# Design review: an antibody Fv against a bacterial FeoA domain protein

Target sequence: MSLTDVQGGKRVRFVAVDGGRVLQGRLAALGLVPGAEIQVVQNEGRGPVILSVGSSRMALGRGMADKILVI

Starting Fv: VH: EVQLVESGGGVVQPGGSLRLSCAASGFPFEETFMHWVRQAPGKGLEWVSVIASFGDISYYADSVKGRFSISRDDSKNSLYLQMNSLRTEDTALYYCAKQKFPPRIRGGRRRSVLAVWGQGTTVTVSS VL: QSVLTQPPSASGTPGQRVTISCSGSSSIIGRYGINWYQQLPGTAPKLLIYSDNKRASGVPDRFSGSKSGTSASLAISGLQSEDEADYYCAAIDNSFRGVFGGGTKLTVL

The site on the FeoA domain protein combined a hydrophobic strand surface (V15, A16, L69, V70, I71) with acidic residues (D5, D18, D66). Around these lay the N-terminus, the loop residue P34, and the G19–G20 loop leading into a helix bearing R21 and Q24. The starting Fv reached this site with all three heavy-chain CDRs and CDR-L3.

All structures and binding outcomes here are computational predictions, and none comes from an assay. Binder residues are marked heavy or light, and unmarked residues belong to the target. Numbering is sequential along each chain. Each mutant was built on, and compared with, the best design so far, called the current lead.

## 1. Light K54Q/N94D/F96Y

In CDR-L3, light N94 rested against M1 and light F96 against V15 and I71, while light K54 in CDR-L2 had no lasting target contact. Changing them to aspartate, tyrosine and glutamine, respectively, gave a mutant that scored above the starting Fv and became the current lead.

Light Y96 kept V15, gave up I71 and hydrogen-bonded to the backbone of M1 and V70. Light D94 stayed on M1, and light Q54 remained uninvolved. The new hydroxyl was a plausible source of the gain, although this mutant could not separate the three edits.

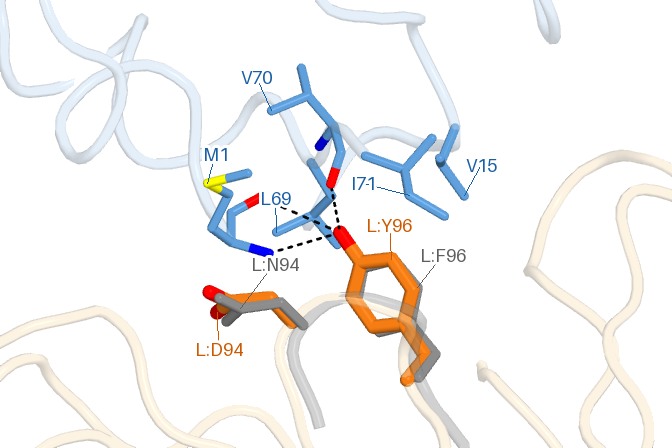
Light F96Y and N94D near M1, V15, V70 and I71, with old side chains gray, new ones orange and target residues blue. Dashes in these pictures mark polar contacts in a single prediction; some don't hold up in repeat predictions, and the text doesn't count them.

## 2. Heavy R110Q

Heavy R110 in CDR-H3 formed salt bridges with D18 and D66, made backbone-mediated hydrogen bonds with D5 and D66, and touched S2. With glutamine there, the mutant scored far below the current lead.

No reliable binding pose emerged. Glutamine is polar but shorter and neutral, so the lost pairing with the aspartates was the likely cause.

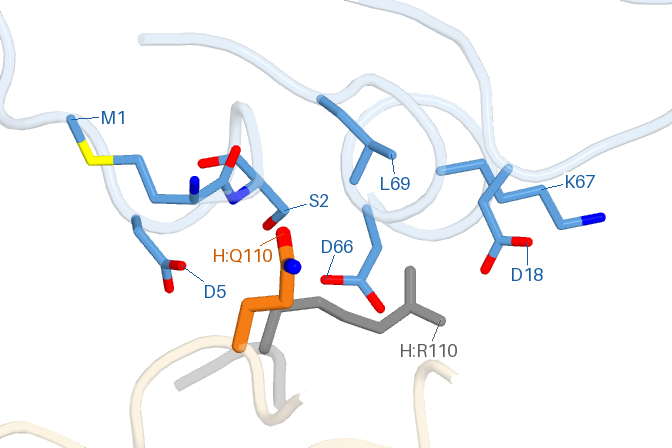
Heavy R110Q with S2, D5, D18 and D66.

## 3. Heavy R109L

Leucine replaced the neighboring heavy R109, which lay against D5. This mutant underperformed the current lead by a wide margin in silico.

Its placement on the target was uncertain. Although the arginine had formed no salt bridge, a branched hydrocarbon may have been a poor neighbor for the aspartate.

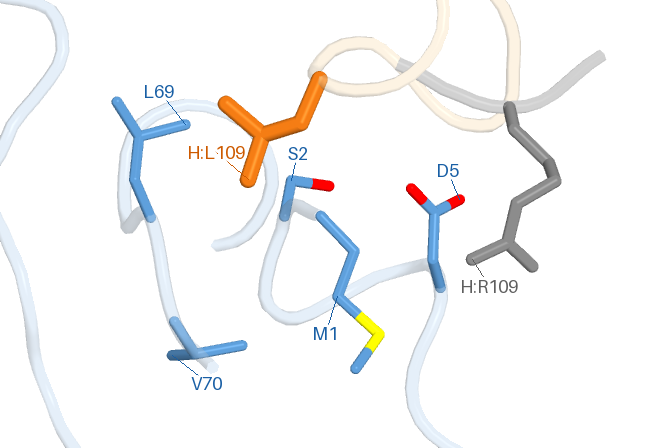
Heavy R109L, laid onto the earlier design's pose, near M1, S2 and D5.

## 4. Heavy R104Y

Heavy R104, also in CDR-H3, hydrogen-bonded to S2 and T4 and formed salt bridges with D5 and D66. The tyrosine mutant scored far below the current lead.

The complex could not be modelled with confidence. Tyrosine can donate a hydrogen bond, but it probably could not stand in for a charged group that linked hydroxyls and carboxylates at once.

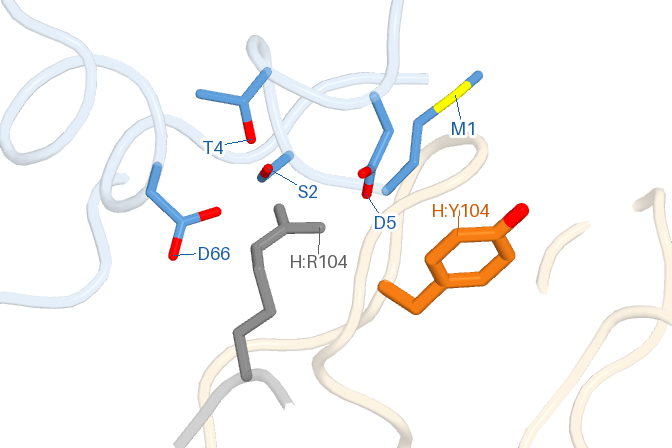
Heavy R104Y, laid onto the earlier design's pose, with S2, T4, D5 and D66.

## 5. Heavy F101V

The ring of heavy F101 in CDR-H3 sat against D18 and L69. Reduced to valine at this position, the Fv heavily underperformed the current lead in silico.

Heavy V101 made no consistent target contact, suggesting that it was too short to span the gap. New packing of heavy R110 on D66 and light Y96 on I71 did not compensate.

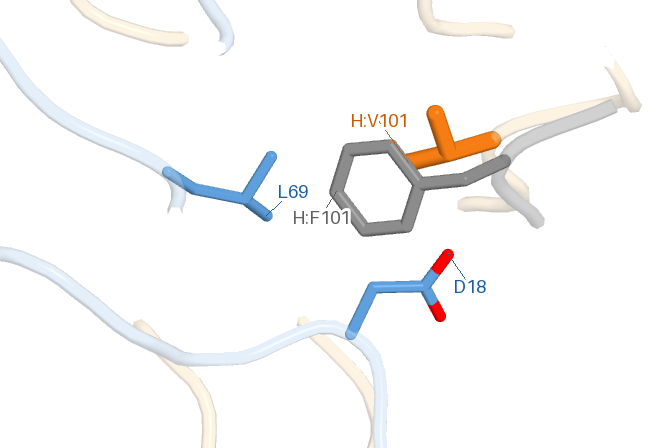
Heavy F101V with D18 and L69.

## 6. Heavy F101D

The same phenylalanine, still on D18 and L69 in the current lead, was changed to aspartate. The mutant scored far below that lead.

It yielded no dependable pose. Aspartate presumably gave up the hydrophobic contact with L69 while bringing a negative charge toward D18.

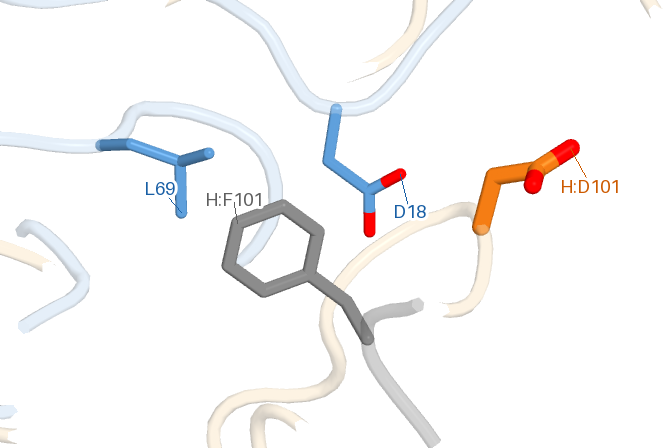
Heavy F101D, laid onto the earlier design's pose, beside D18 and L69.

## 7. Heavy G55S

Serine replaced heavy G55, a CDR-H2 residue with no regular target contact. The mutant outperformed the current lead in silico and took its place.

Heavy S55 now touched P34, which heavy I57 had contacted from the start. The small side chain probably filled spare room and extended that patch.

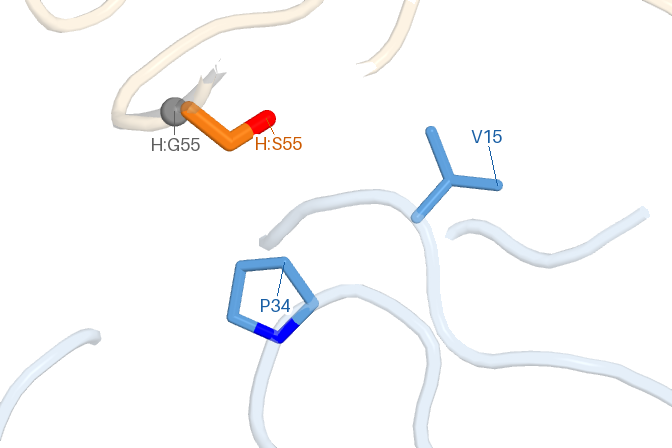
Heavy G55S with V15 and P34.

## 8. Heavy F101V

Valine again replaced heavy F101 over D18 and L69, this time in the Fv carrying heavy S55. The result scored below the current lead.

The valine only grazed those residues, and light D94 lost a backbone-to-backbone hydrogen bond with M1. The penalty was smaller than in mutant 5, but again pointed to insufficient reach.

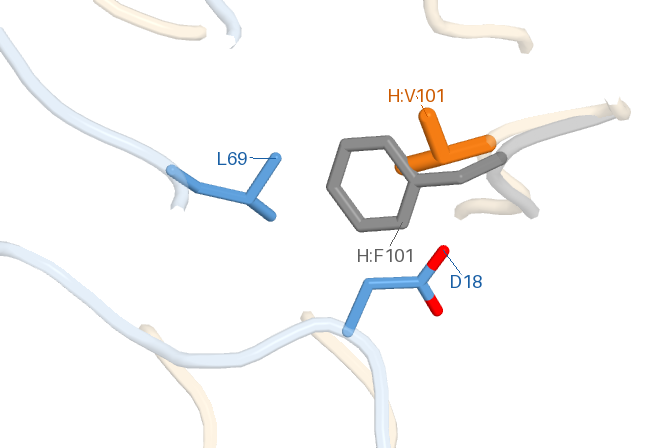
Heavy F101V beside D18 and L69.

## 9. Heavy R110Y

Heavy R110, paired with D18 and D66 and also contacting S2 and D5, was changed to tyrosine. In silico, the mutant underperformed the current lead severely.

No trustworthy pose was found. Taken with the glutamine result, this suggested that neither bulk nor hydrogen bonding could replace the positive charge.

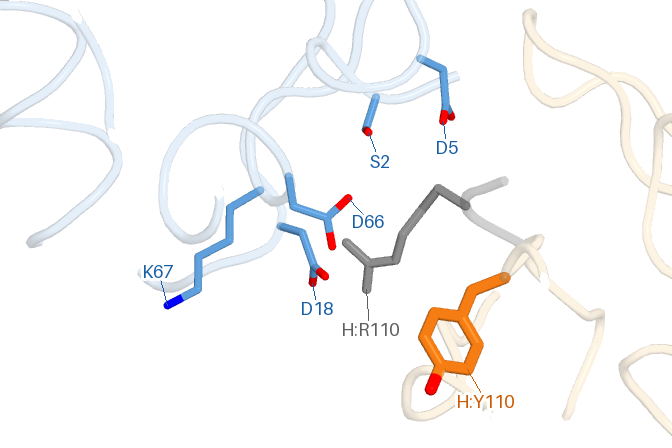
Heavy R110Y, laid onto the earlier design's pose, with S2, D5, D18 and D66.

## 10. Heavy F54S

Heavy F54 in CDR-H2 lay across V17, G20, R21 and Q24, where the target passes from strand to helix. A serine there scored far below the current lead.

Heavy S54 made only glancing contact with Q24 and P34. Glycine leaves the backbone exposed at G20, and a broad, flat ring probably covered this surface in a way that serine could not.

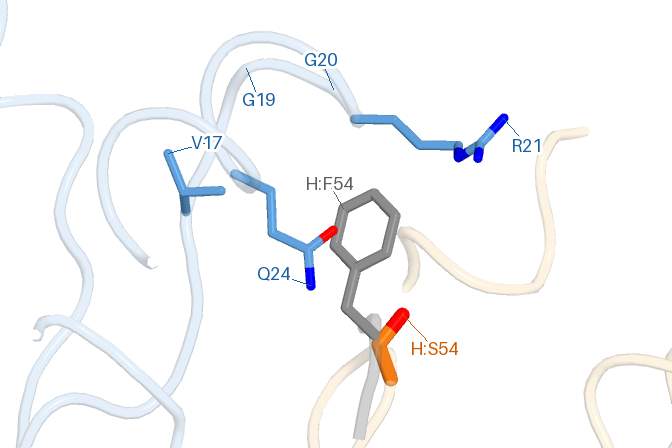
Heavy F54S with V17, G20, R21 and Q24.

## 11. Heavy P102L

Heavy P102 in CDR-H3 had no persistent contact with the target and was changed to leucine. This mutant scored above the current lead, and the edit was carried forward.

Heavy L102 did not engage the target either. Elsewhere, light Y96 gained packing on L69 and heavy R110 lost it on S2. These shifts did not clearly explain the gain, though removing proline's backbone constraint may have let the loop settle differently.

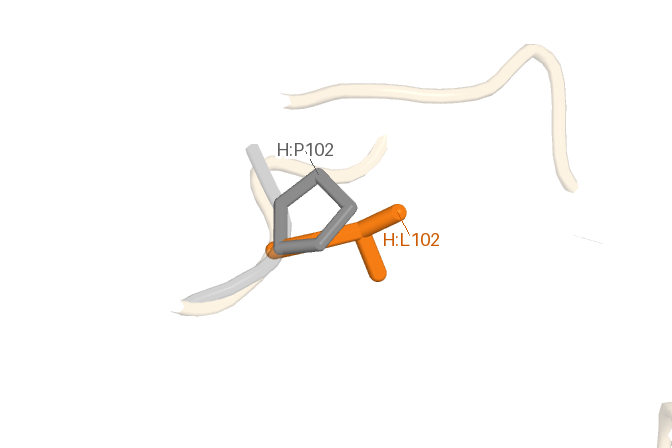
Heavy P102L, with no target residue close enough to be drawn.

## 12. Heavy F101V and light A56P/Y96F

Valine replaced heavy F101 on D18 and L69, and proline replaced light A56, a CDR-L2 residue outside the interface. Phenylalanine replaced light Y96, which packed against V15, L69 and V70 and hydrogen-bonded to the M1 and V70 backbone. Together the edits scored far below the current lead.

Heavy V101 touched D18 but not L69. Light F96 kept V15 and L69 without the hydrogen bonds, and heavy R110 regained S2. Since the valine had already been costly alone, the share due to the light-chain edits was unclear.

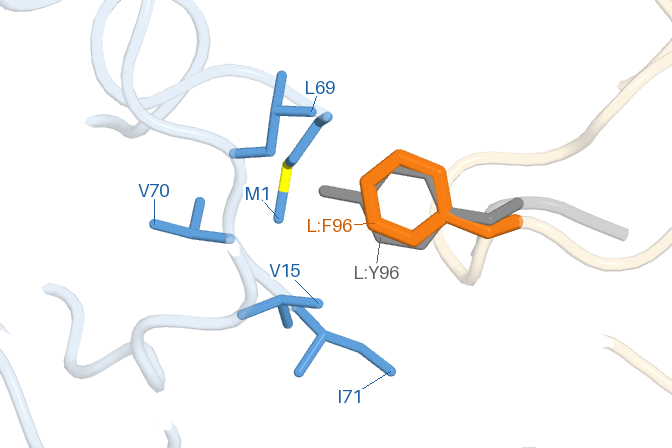
Light Y96F with M1, V15, L69 and V70.

## 13. Heavy F54S/R109H and light Y96V

This mutant put serine at heavy F54 (on G20, R21 and Q24), histidine at heavy R109 (on D5) and valine at light Y96 (on M1, V15, L69 and V70). It greatly underperformed the current lead in silico.

Heavy S54 touched G20 and R21 and hydrogen-bonded to the R21 backbone, heavy H109 moved to M1, and light V96 scarcely reached V15 and L69. Heavy F33 shifted from V15 to V17 and D18, and heavy S53 bonded to the V17 backbone. Heavy E30 lost its salt bridge with R21, and heavy E31 left G20. The new hydrogen bonds apparently did not repay these losses, but no single edit could be blamed.

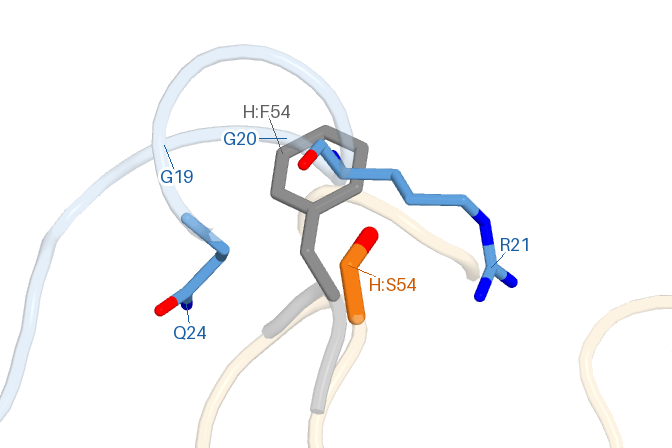
Heavy F54S, with the old binder laid onto the new pose, near G19, G20, R21 and Q24.

## 14. Light Y96D

Light Y96, which covered V15, L69 and V70 and bonded to the target backbone, became aspartate. The mutant scored far below the current lead.

Light D96 had no stable contact, although heavy R110 picked up S2. A short, charged side chain was probably unable either to cover the hydrophobic strands or to reach the backbone groups.

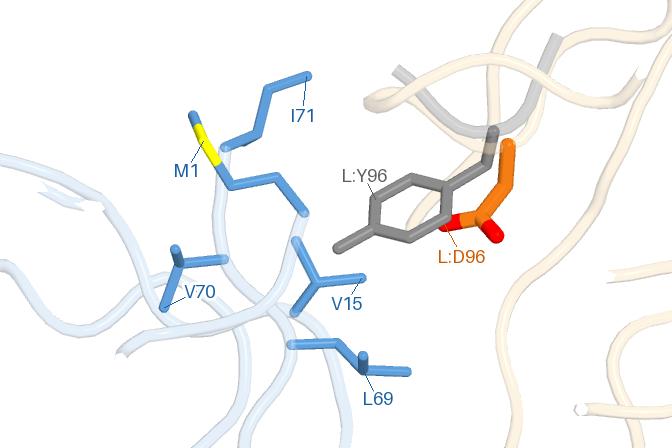
Light Y96D with M1, V15, L69 and V70.

## 15. Heavy E31W/F33W/R110M

In CDR-H1, tryptophans replaced heavy E31, which touched G20, and heavy F33, which sat on V15, A16 and L69. Methionine replaced heavy R110, the partner of D18 and the D66 backbone. The combination underperformed the current lead by a large margin in silico.

Its pose was unresolved. Losing the arginine could have been enough, judging from mutants 2 and 9, so any crowding by the tryptophans remained conjecture.

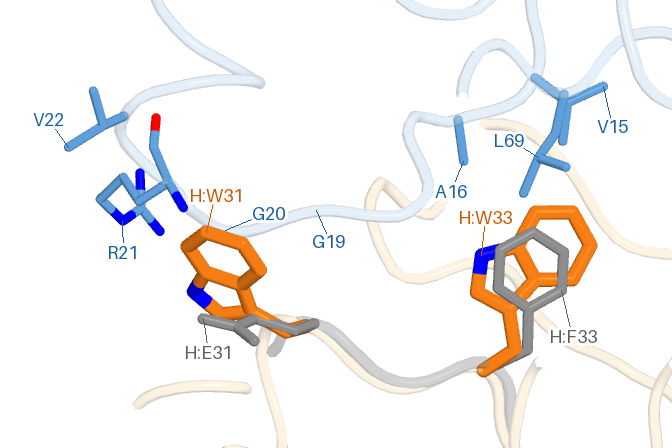
Heavy E31W/F33W, laid onto the earlier design's pose, with V15, A16, G20 and L69.

## 16. Heavy F33Y

This edit added a hydroxyl to the heavy F33 ring lying on V15, A16 and L69. The mutant scored far below the current lead.

No convincing complex was predicted. The nonpolar patch may have offered the hydroxyl neither room nor a partner, whereas the same substitution at light position 96 had found backbone groups to bond with.

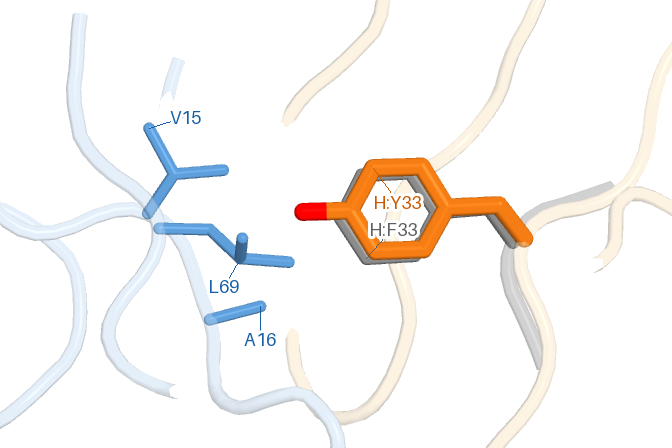
Heavy F33Y with V15, A16 and L69.

## 17. Heavy E30Y/G108R/R109Y

Heavy E30 in CDR-H1 formed a salt bridge with R21, while in CDR-H3 heavy G108 brushed D5 and heavy R109 rested on it. With tyrosine, arginine and tyrosine in those places, the mutant underperformed the current lead in silico.

Heavy Y30 packed against R21, heavy R108 still only brushed D5, and heavy Y109 kept the D5 contact. Packing was lost between heavy E31 and G20, heavy F101 and D18, and light Y96 and L69. The missing salt bridge may have contributed, but the edits were not separated. Heavy position 109 gave up arginine at less cost here than in mutant 3, perhaps because tyrosine suited D5 better than leucine did, or because heavy R108 kept a charge nearby.

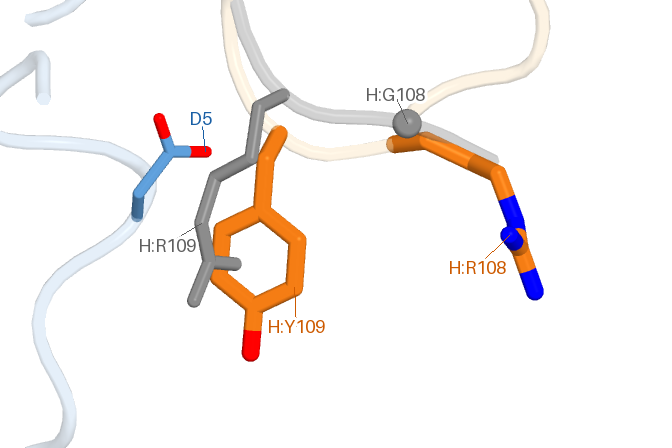
Heavy G108R/R109Y beside D5.

## 18. Light Y96H

Histidine replaced light Y96, with its packing on V15, L69 and V70 and its bonds to the M1 and V70 backbone. This mutant scored below the current lead.

Light H96 retained V15, L69 and the V70 hydrogen bond but lost the bond to M1. Light D94 came close to the like-charged D5, and heavy R110 regained S2. The smaller polar ring seemed to do part of tyrosine's job, consistent with a milder penalty than aspartate's.

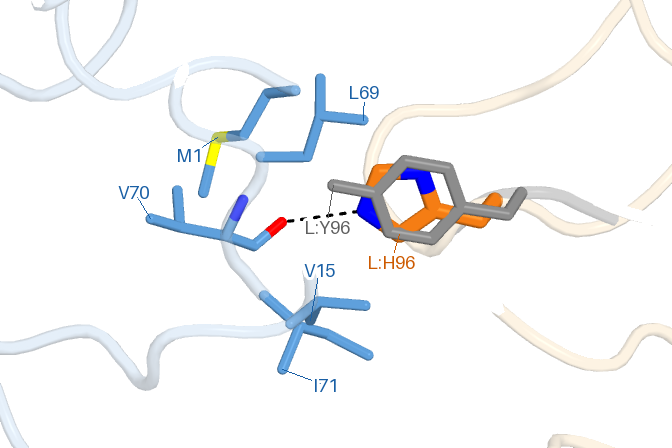
Light Y96H with M1, V15, L69 and V70.

## The final lead and what the predictions favored

The best design was mutant 11, which carried heavy G55S/P102L and light K54Q/N94D/F96Y. It scored far above the starting Fv, and its interface was predicted with confidence.

Final Fv: VH: EVQLVESGGGVVQPGGSLRLSCAASGFPFEETFMHWVRQAPGKGLEWVSVIASFSDISYYADSVKGRFSISRDDSKNSLYLQMNSLRTEDTALYYCAKQKFLPRIRGGRRRSVLAVWGQGTTVTVSS VL: QSVLTQPPSASGTPGQRVTISCSGSSSIIGRYGINWYQQLPGTAPKLLIYSDNQRASGVPDRFSGSKSGTSASLAISGLQSEDEADYYCAAIDDSYRGVFGGGTKLTVL

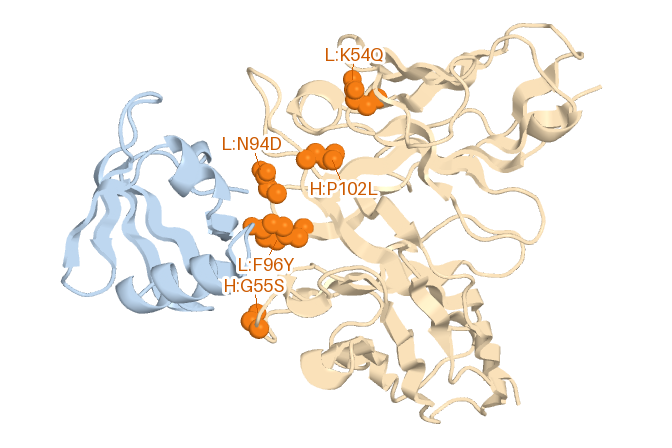
The whole final complex, with the target pale blue, the binder pale orange and the side chains that differ from the start as orange spheres.

Against the acidic D5, D18 and D66, the predictions favored arginines in CDR-H3. Heavy R104 and R110 supplied the salt bridges, and every mutant that replaced either with a neutral residue scored far lower. Heavy R109 was also best retained, though the case for its charge was less clear.

Across the strands and the start of the helix, they favored aromatic rings matched to their surroundings. Phenylalanine suited heavy position 33 on V15, A16 and L69, heavy 54 on G20, R21 and Q24, and heavy 101 on D18 and L69. Tyrosine suited light position 96, where it could both pack and bond to the target backbone. There was also room for gains beside these anchors, with a small serine at heavy 55 next to P34 and leucine in place of proline at heavy 102.

For predicted binding, the changes to avoid were neutralizing the CDR-H3 arginines, shrinking the aromatic anchors, placing aspartate at heavy 101 or light 96, and adding a hydroxyl to heavy F33.